Substitutions in a minibinder against a Streptomyces CATRA-associated protein

The target was the CATRA-Associated Small Protein domain-containing protein from an unclassified Streptomyces.

Target sequence: MDMLDAVRHWRLTPSGWARVQEALQELEAALQAEDERRVHRATALVGLCGPTRVGSSLSPGLDEPEAPPPSTLEIINRIVRRIAPDEETVPADDGR

Starting binder sequence: SMRKWIKKVFKIIRRVVDFIDDLIEELLRNGVPFDDDSAREIVRKVKEFIREEAGDDDEEIREEIMEVIKDWVKEVIEELQQ

Folding the sequences together gives this model.
């Protein structure tokens, strides 16, 4: 189970997605800087922004949860590509 | 590898959220007030939970994510105190 699979199934308010996007931007910046501590902190922030059973009770009743915005998915896809292990896991489909 | 640690941290955090949800639901069920003592108790229990999940080899990671969790718990408890 990875971050992309989890986020695709999340339903959050627009303000919740704004917080997720900020955390993902920080994660991307931390990866670019190769700062391991920032990477771990930013990853934790992303995880904490996700849905909670108690947080659902705390959300205003006026805002409806939504599927992930395309901008959020784009950031996650960039992060996944940056950390992909295509050099170390070369299966039998390496026919180039 | 950075990929392995991102997956591990994310998985631990989602388990921590579920664990905290359980703790808060138990406090609600038992009529325990949400105050500074409750927040400290939740943080203490989460610290032990993370130690078991991450193991001793990841102490720096545990400390770093624990600070983020501590701030988050304070916000949750403050909202519940209203």

None of these binders was made or tested; their structures and binding effects are all predictions.

Once R to L at position 14, E to M at position 25 and E to D at position 64 were introduced, the predicted interaction weakened. Binder R14 had rested against target W10 and hydrogen-bonded to the backbone of G47 and P51, whereas leucine held no lasting contact. Binder M25 gave up a salt bridge to target R53. These losses apparently outweighed the new bonds from binder D64 to target R37 and H40, and the starting design remained the current lead.

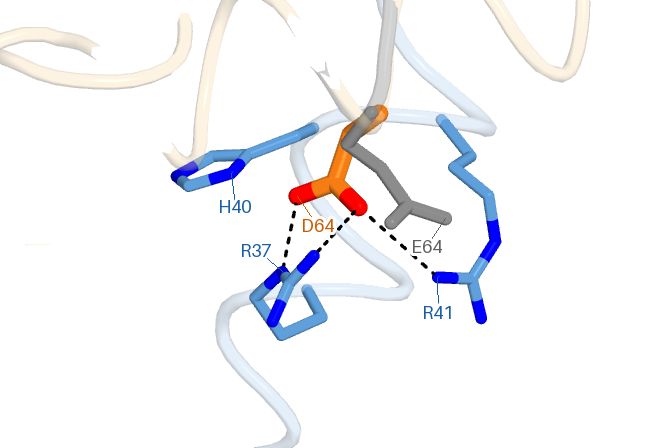
E to D at binder position 64, with the old side chain gray, the new one orange, and target R37, H40 and R41 blue. In every panel, a dashed line is a polar contact in that particular model; some don't hold up in repeat predictions, and the text doesn't count them.

V to E at position 9 with F to N at position 10 seemed to hurt predicted binding badly. Binder F10 had spanned target M3, A6, W10 and G47, but asparagine reached only M3. Binder E9 gained hydrogen bonds, yet placed a charge where valine had covered target T43 and A44. Lost nonpolar contact was a likely cause.

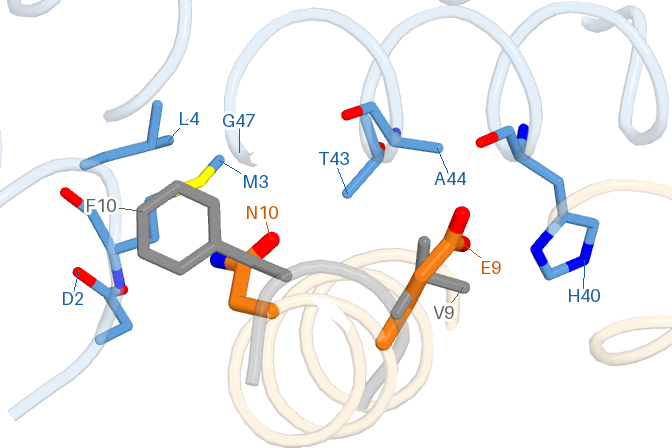
V to E at position 9 and F to N at position 10, with target M3, H40, T43, A44 and G47.

With V to K at position 9, D to E at position 21 and E to D at position 60, computed affinity fell far below that of the current lead. Binder K9 left target T43 and A44 for H40. New salt bridges from binder E21 to target R53 and binder D60 to target R37 evidently could not compensate.

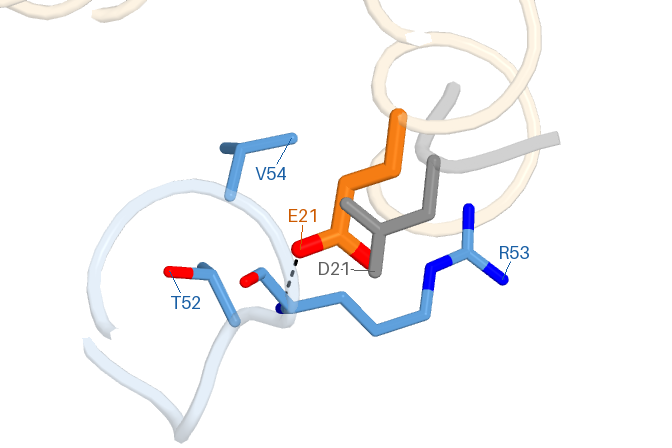
D to E at position 21, with target T52, R53 and V54.

For E to D at position 64 and W to Y at position 72, the predicted verdict was improved binding. The shorter acid kept the salt bridge to target R41, added one to R37 and hydrogen-bonded to H40, a plausible fit to this basic patch. Binder Y72 retained target L48 but lost T52. Neither substitution was tried alone, and both were carried forward in the current lead.

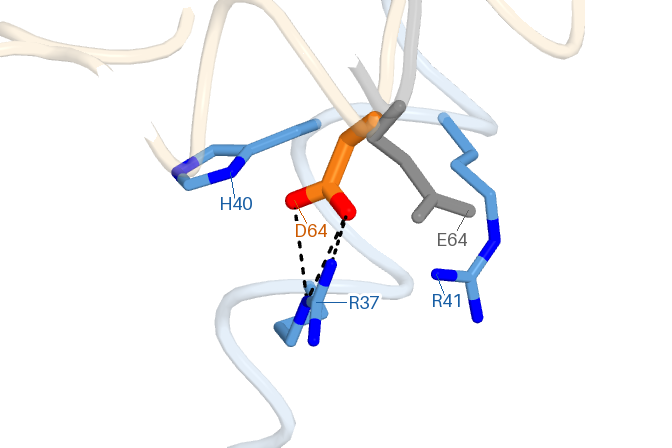
E to D at position 64, with target R37, H40 and R41.

K to G at position 7, K to F at position 8 and D to W at position 64 were predicted to impair binding. Binder W64 lay against target H40 and R41 without the aspartate's salt bridges or hydrogen bond. Positions 7 and 8 had little contact to lose, although glycine may have destabilized the binder's first helix.

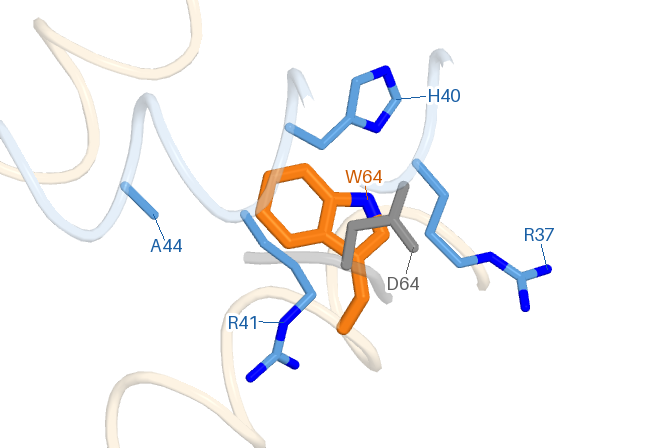
D to W at position 64, with target R37, H40, R41 and A44.

Once K to R at position 7, D to L at position 64 and L to D at position 80 were made, the modelled interaction weakened. Binder L64 still touched target R37, H40 and R41 but could not form polar bonds with them, suggesting that filling the space was insufficient. Binder D80 also largely surrendered a hydrophobic contact with target L58.

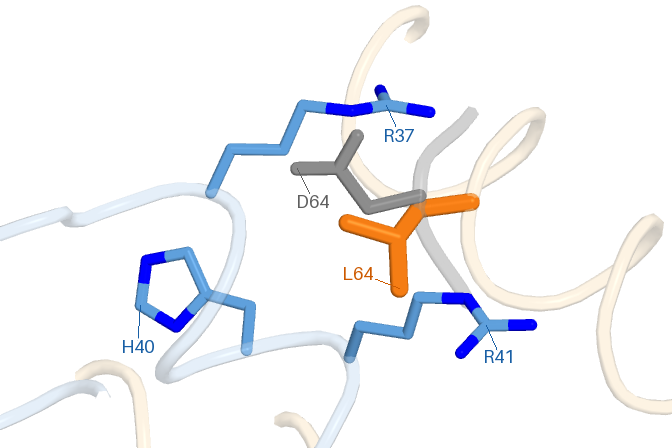
D to L at position 64, with target R37, H40 and R41.

I to L at position 13 with R to I at position 14 appeared to hurt computed binding. Binder L13 kept the same target neighbours, A44, G47 and L48. Binder I14, however, lost the arginine's contacts and had no side-chain donor for the target backbone, making it the likelier cause.

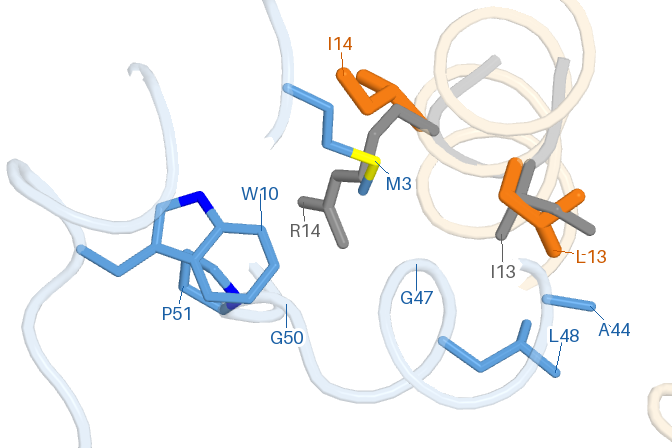
I to L at position 13 and R to I at position 14, with target W10, A44, G47, L48 and P51.

With I to V at positions 13 and 77, predicted affinity stayed near that of the current lead. The smaller binder V13 still reached target A44, G47 and L48, while position 77 made no lasting contact in either form. Neither substitution was kept.

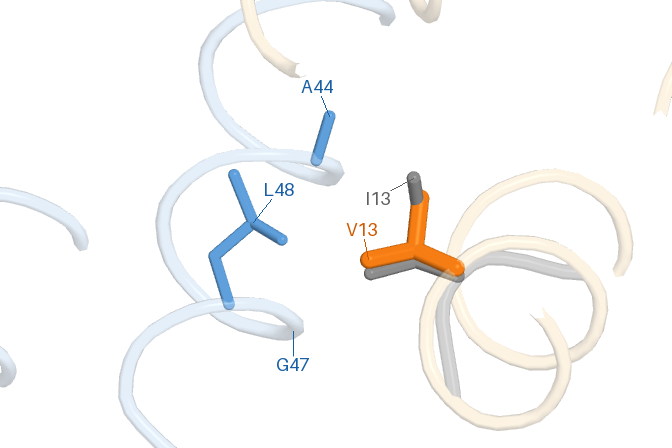
I to V at position 13, with target A44, G47 and L48.

For E to K at position 25 and D to W at position 64, the computed verdict was severe impairment. Binder K25 put a positive charge beside target R53 in place of a salt bridge, and binder W64 again lost the bridges to target R37 and R41. Disturbing both basic patches at once may explain the size of the drop.

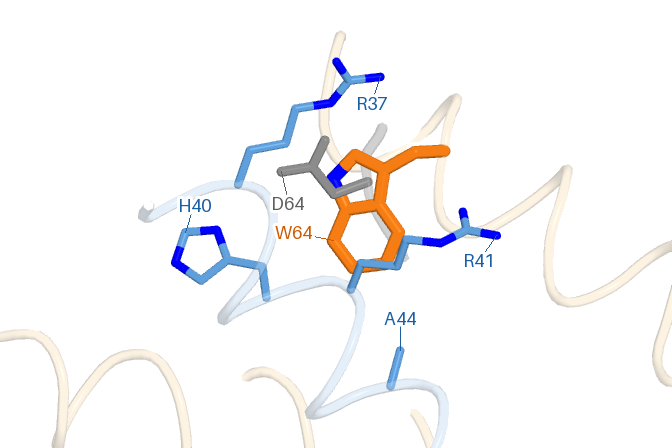
D to W at position 64, beside target R37, H40, R41 and A44.

R to A at position 3 with I to V at position 13 made little difference to predicted binding. Binder A3 lost a salt bridge to target E88 but stayed against I83, and binder V13 again kept its neighbours. That bridge therefore seemed dispensable. The current lead was unchanged.

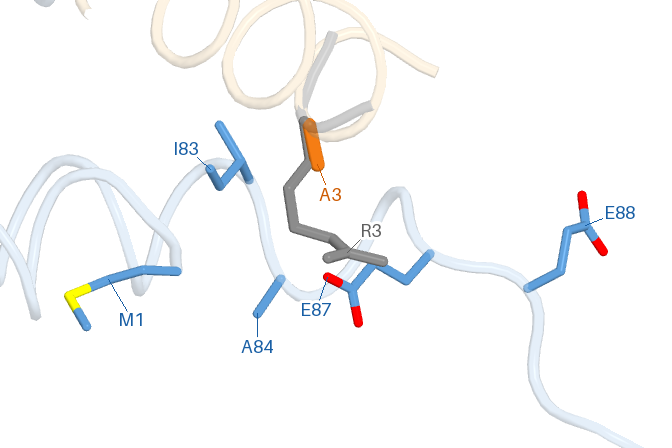
R to A at position 3, with target M1, I83, E87 and E88.

Once I to R at position 6, R to A at position 14 and D to N at position 21 were introduced, the predicted interaction weakened sharply. Binder I6 had nestled among target L31, V39 and I83, a hydrophobic group ill suited to a charge, and arginine retained only I83. Binder A14 and N21 both lost hydrogen bonds to the target backbone, so the blame could not be apportioned.

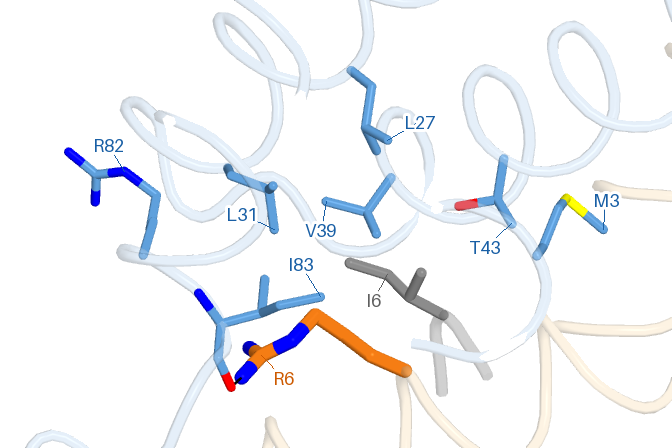
I to R at position 6, with target L31, V39, T43 and I83.

R to A at position 3, W to E at position 5 and V to I at position 9 together seemed to help predicted binding. The larger binder I9 touched target H40 as well as T43 and A44. Binder E5 hydrogen-bonded to target H40, which tryptophan had only grazed, despite lying near the like charge of target E36. Binder A3 stayed against target I83, and binder E60 gained a salt bridge to target R37. No single cause was isolated, and all three substitutions entered the current lead.

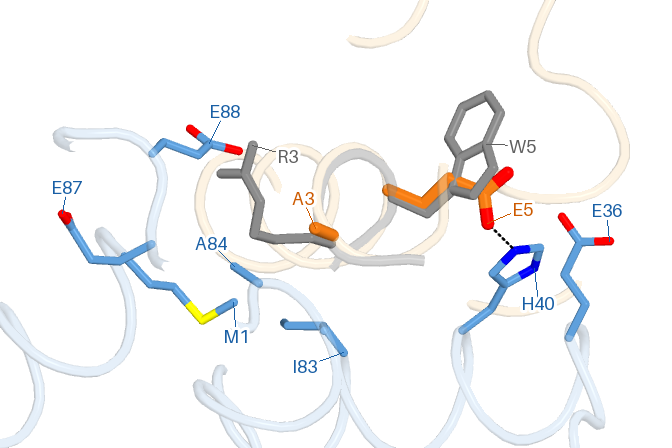
R to A at position 3 and W to E at position 5, with target E36, H40, I83 and E88.

With F to V at position 10 and I to A at position 69, expected affinity diminished relative to the current lead. Binder V10, like asparagine earlier, reached only target M3, while position 69 merely brushed target L48 before and after. Position 10 thus appeared to need the ring's reach as well as its hydrophobicity.

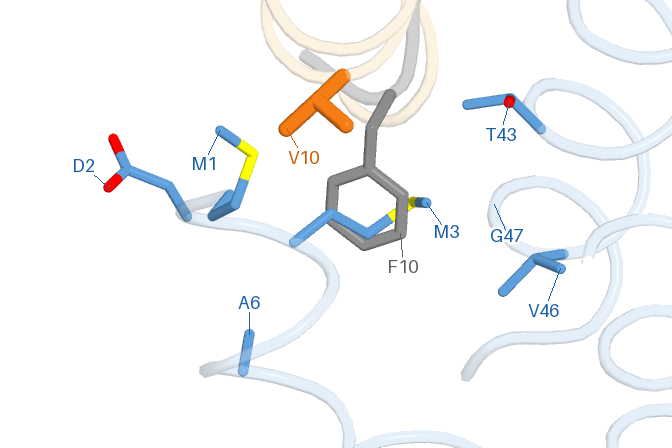
F to V at position 10, with target M3, A6 and G47.

For M to R at position 2 and E to N at position 5, the predicted verdict was essentially no change. Binder R2 kept target L31 but lost E34, E36 and V39. Binder N5 shed both the hydrogen bond to target H40 and the repulsion from E36. New salt bridges elsewhere may have balanced the losses, and the variant was not adopted.

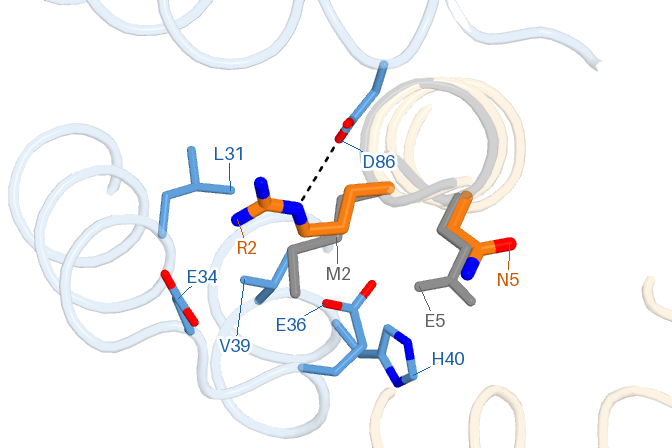
M to R at position 2 and E to N at position 5, with target L31, E34, E36, V39 and H40.

I to Y at position 13 with E to Q at position 63 was predicted to impair binding. Binder Y13 lost contact with target G47, perhaps because its ring was too bulky to sit close to that helix. Binder Q63 also forfeited a salt bridge to target R37, so either substitution could have been responsible.

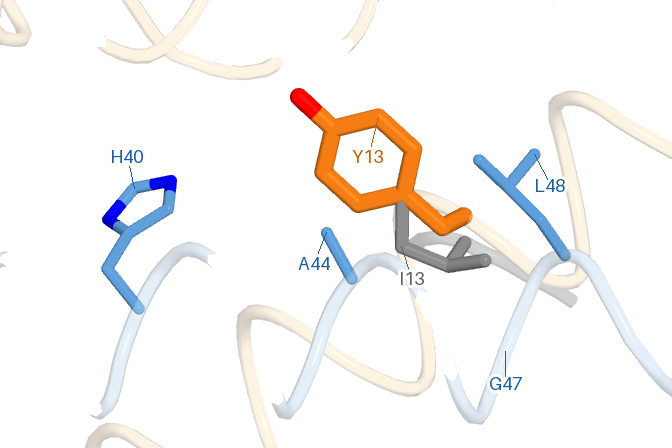
I to Y at position 13, with target H40, A44, G47 and L48.

Once K to H at position 7 and I to N at position 13 were introduced, the modelled interaction persisted much as before. Binder H7 added a hydrogen bond to target D2, and binder N13 still met target A44, G47 and L48. Size may therefore have mattered more than polarity at position 13. The current lead stood.

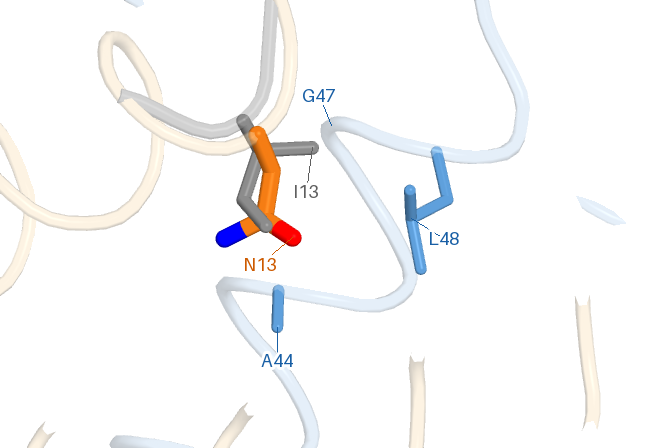
I to N at position 13, with target A44, G47 and L48.

I to F at position 6, I to Y at position 9 and D to N at position 64 seemed to hurt computed binding greatly. Binder F6 shifted from target L31 and V39 toward M3, L4 and L27, while binder Y9 lost target H40 and A44 and only skimmed T43. Both rings may have been too large. Neutral binder N64 also lacked the salt bridge to target R37 and the hydrogen bond to H40.

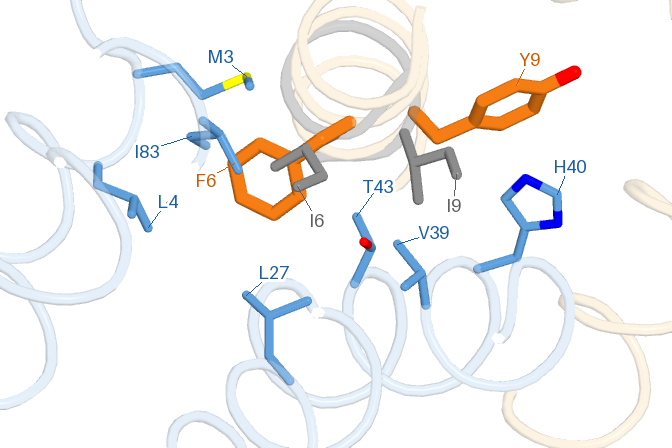
I to F at position 6 and I to Y at position 9, with target M3, L27, V39, H40, T43 and I83.

The best design overall carried R to A at position 3, W to E at position 5, V to I at position 9, E to D at position 64 and W to Y at position 72. It was predicted to bind better than the starting design, with a confidently modelled interface.

Final binder sequence: SMAKEIKKIFKIIRRVVDFIDDLIEELLRNGVPFDDDSAREIVRKVKEFIREEAGDDDEEIREDIMEVIKDYVKEVIEELQQ

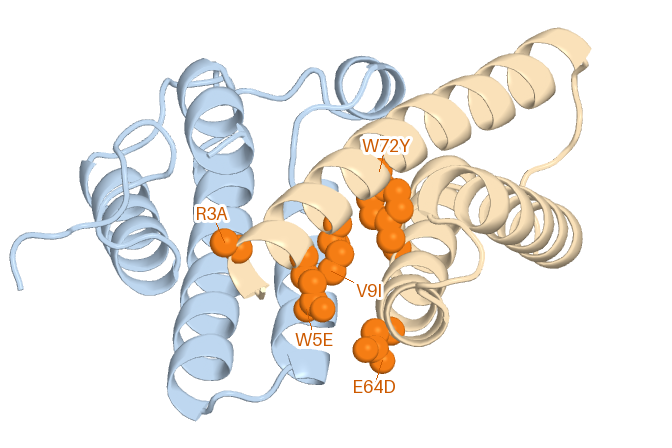
The final complex, with the target pale blue, the binder pale orange and the side chains that differ from the start as orange spheres.

The predictions favored a nonpolar centre built from the binder's first and third helices. Binder I6 sat against target L31, V39 and I83, binder I9 against target H40, T43 and A44, and binder F10 across target M3, A6, W10 and G47. A modestly sized residue at position 13 joined binder V17, V68 and Y72 around target L48. Around this centre, the predictions favored arginine at position 14 for the target backbone, acids at positions 18, 21, 22 and 25 near target R53, and acids at 60, 63 and 64 near target R37, with aspartate at 64.

Binder positions 2, 3, 5 and 7 tolerated some change. Although substitutions always came in groups, the predictions argued against charges or aromatic rings at positions 6 and 9, smaller residues at 10, a bulky ring at 13, losing the arginine at 14, and removing or reversing the negative charges that faced target R37, R41 and R53.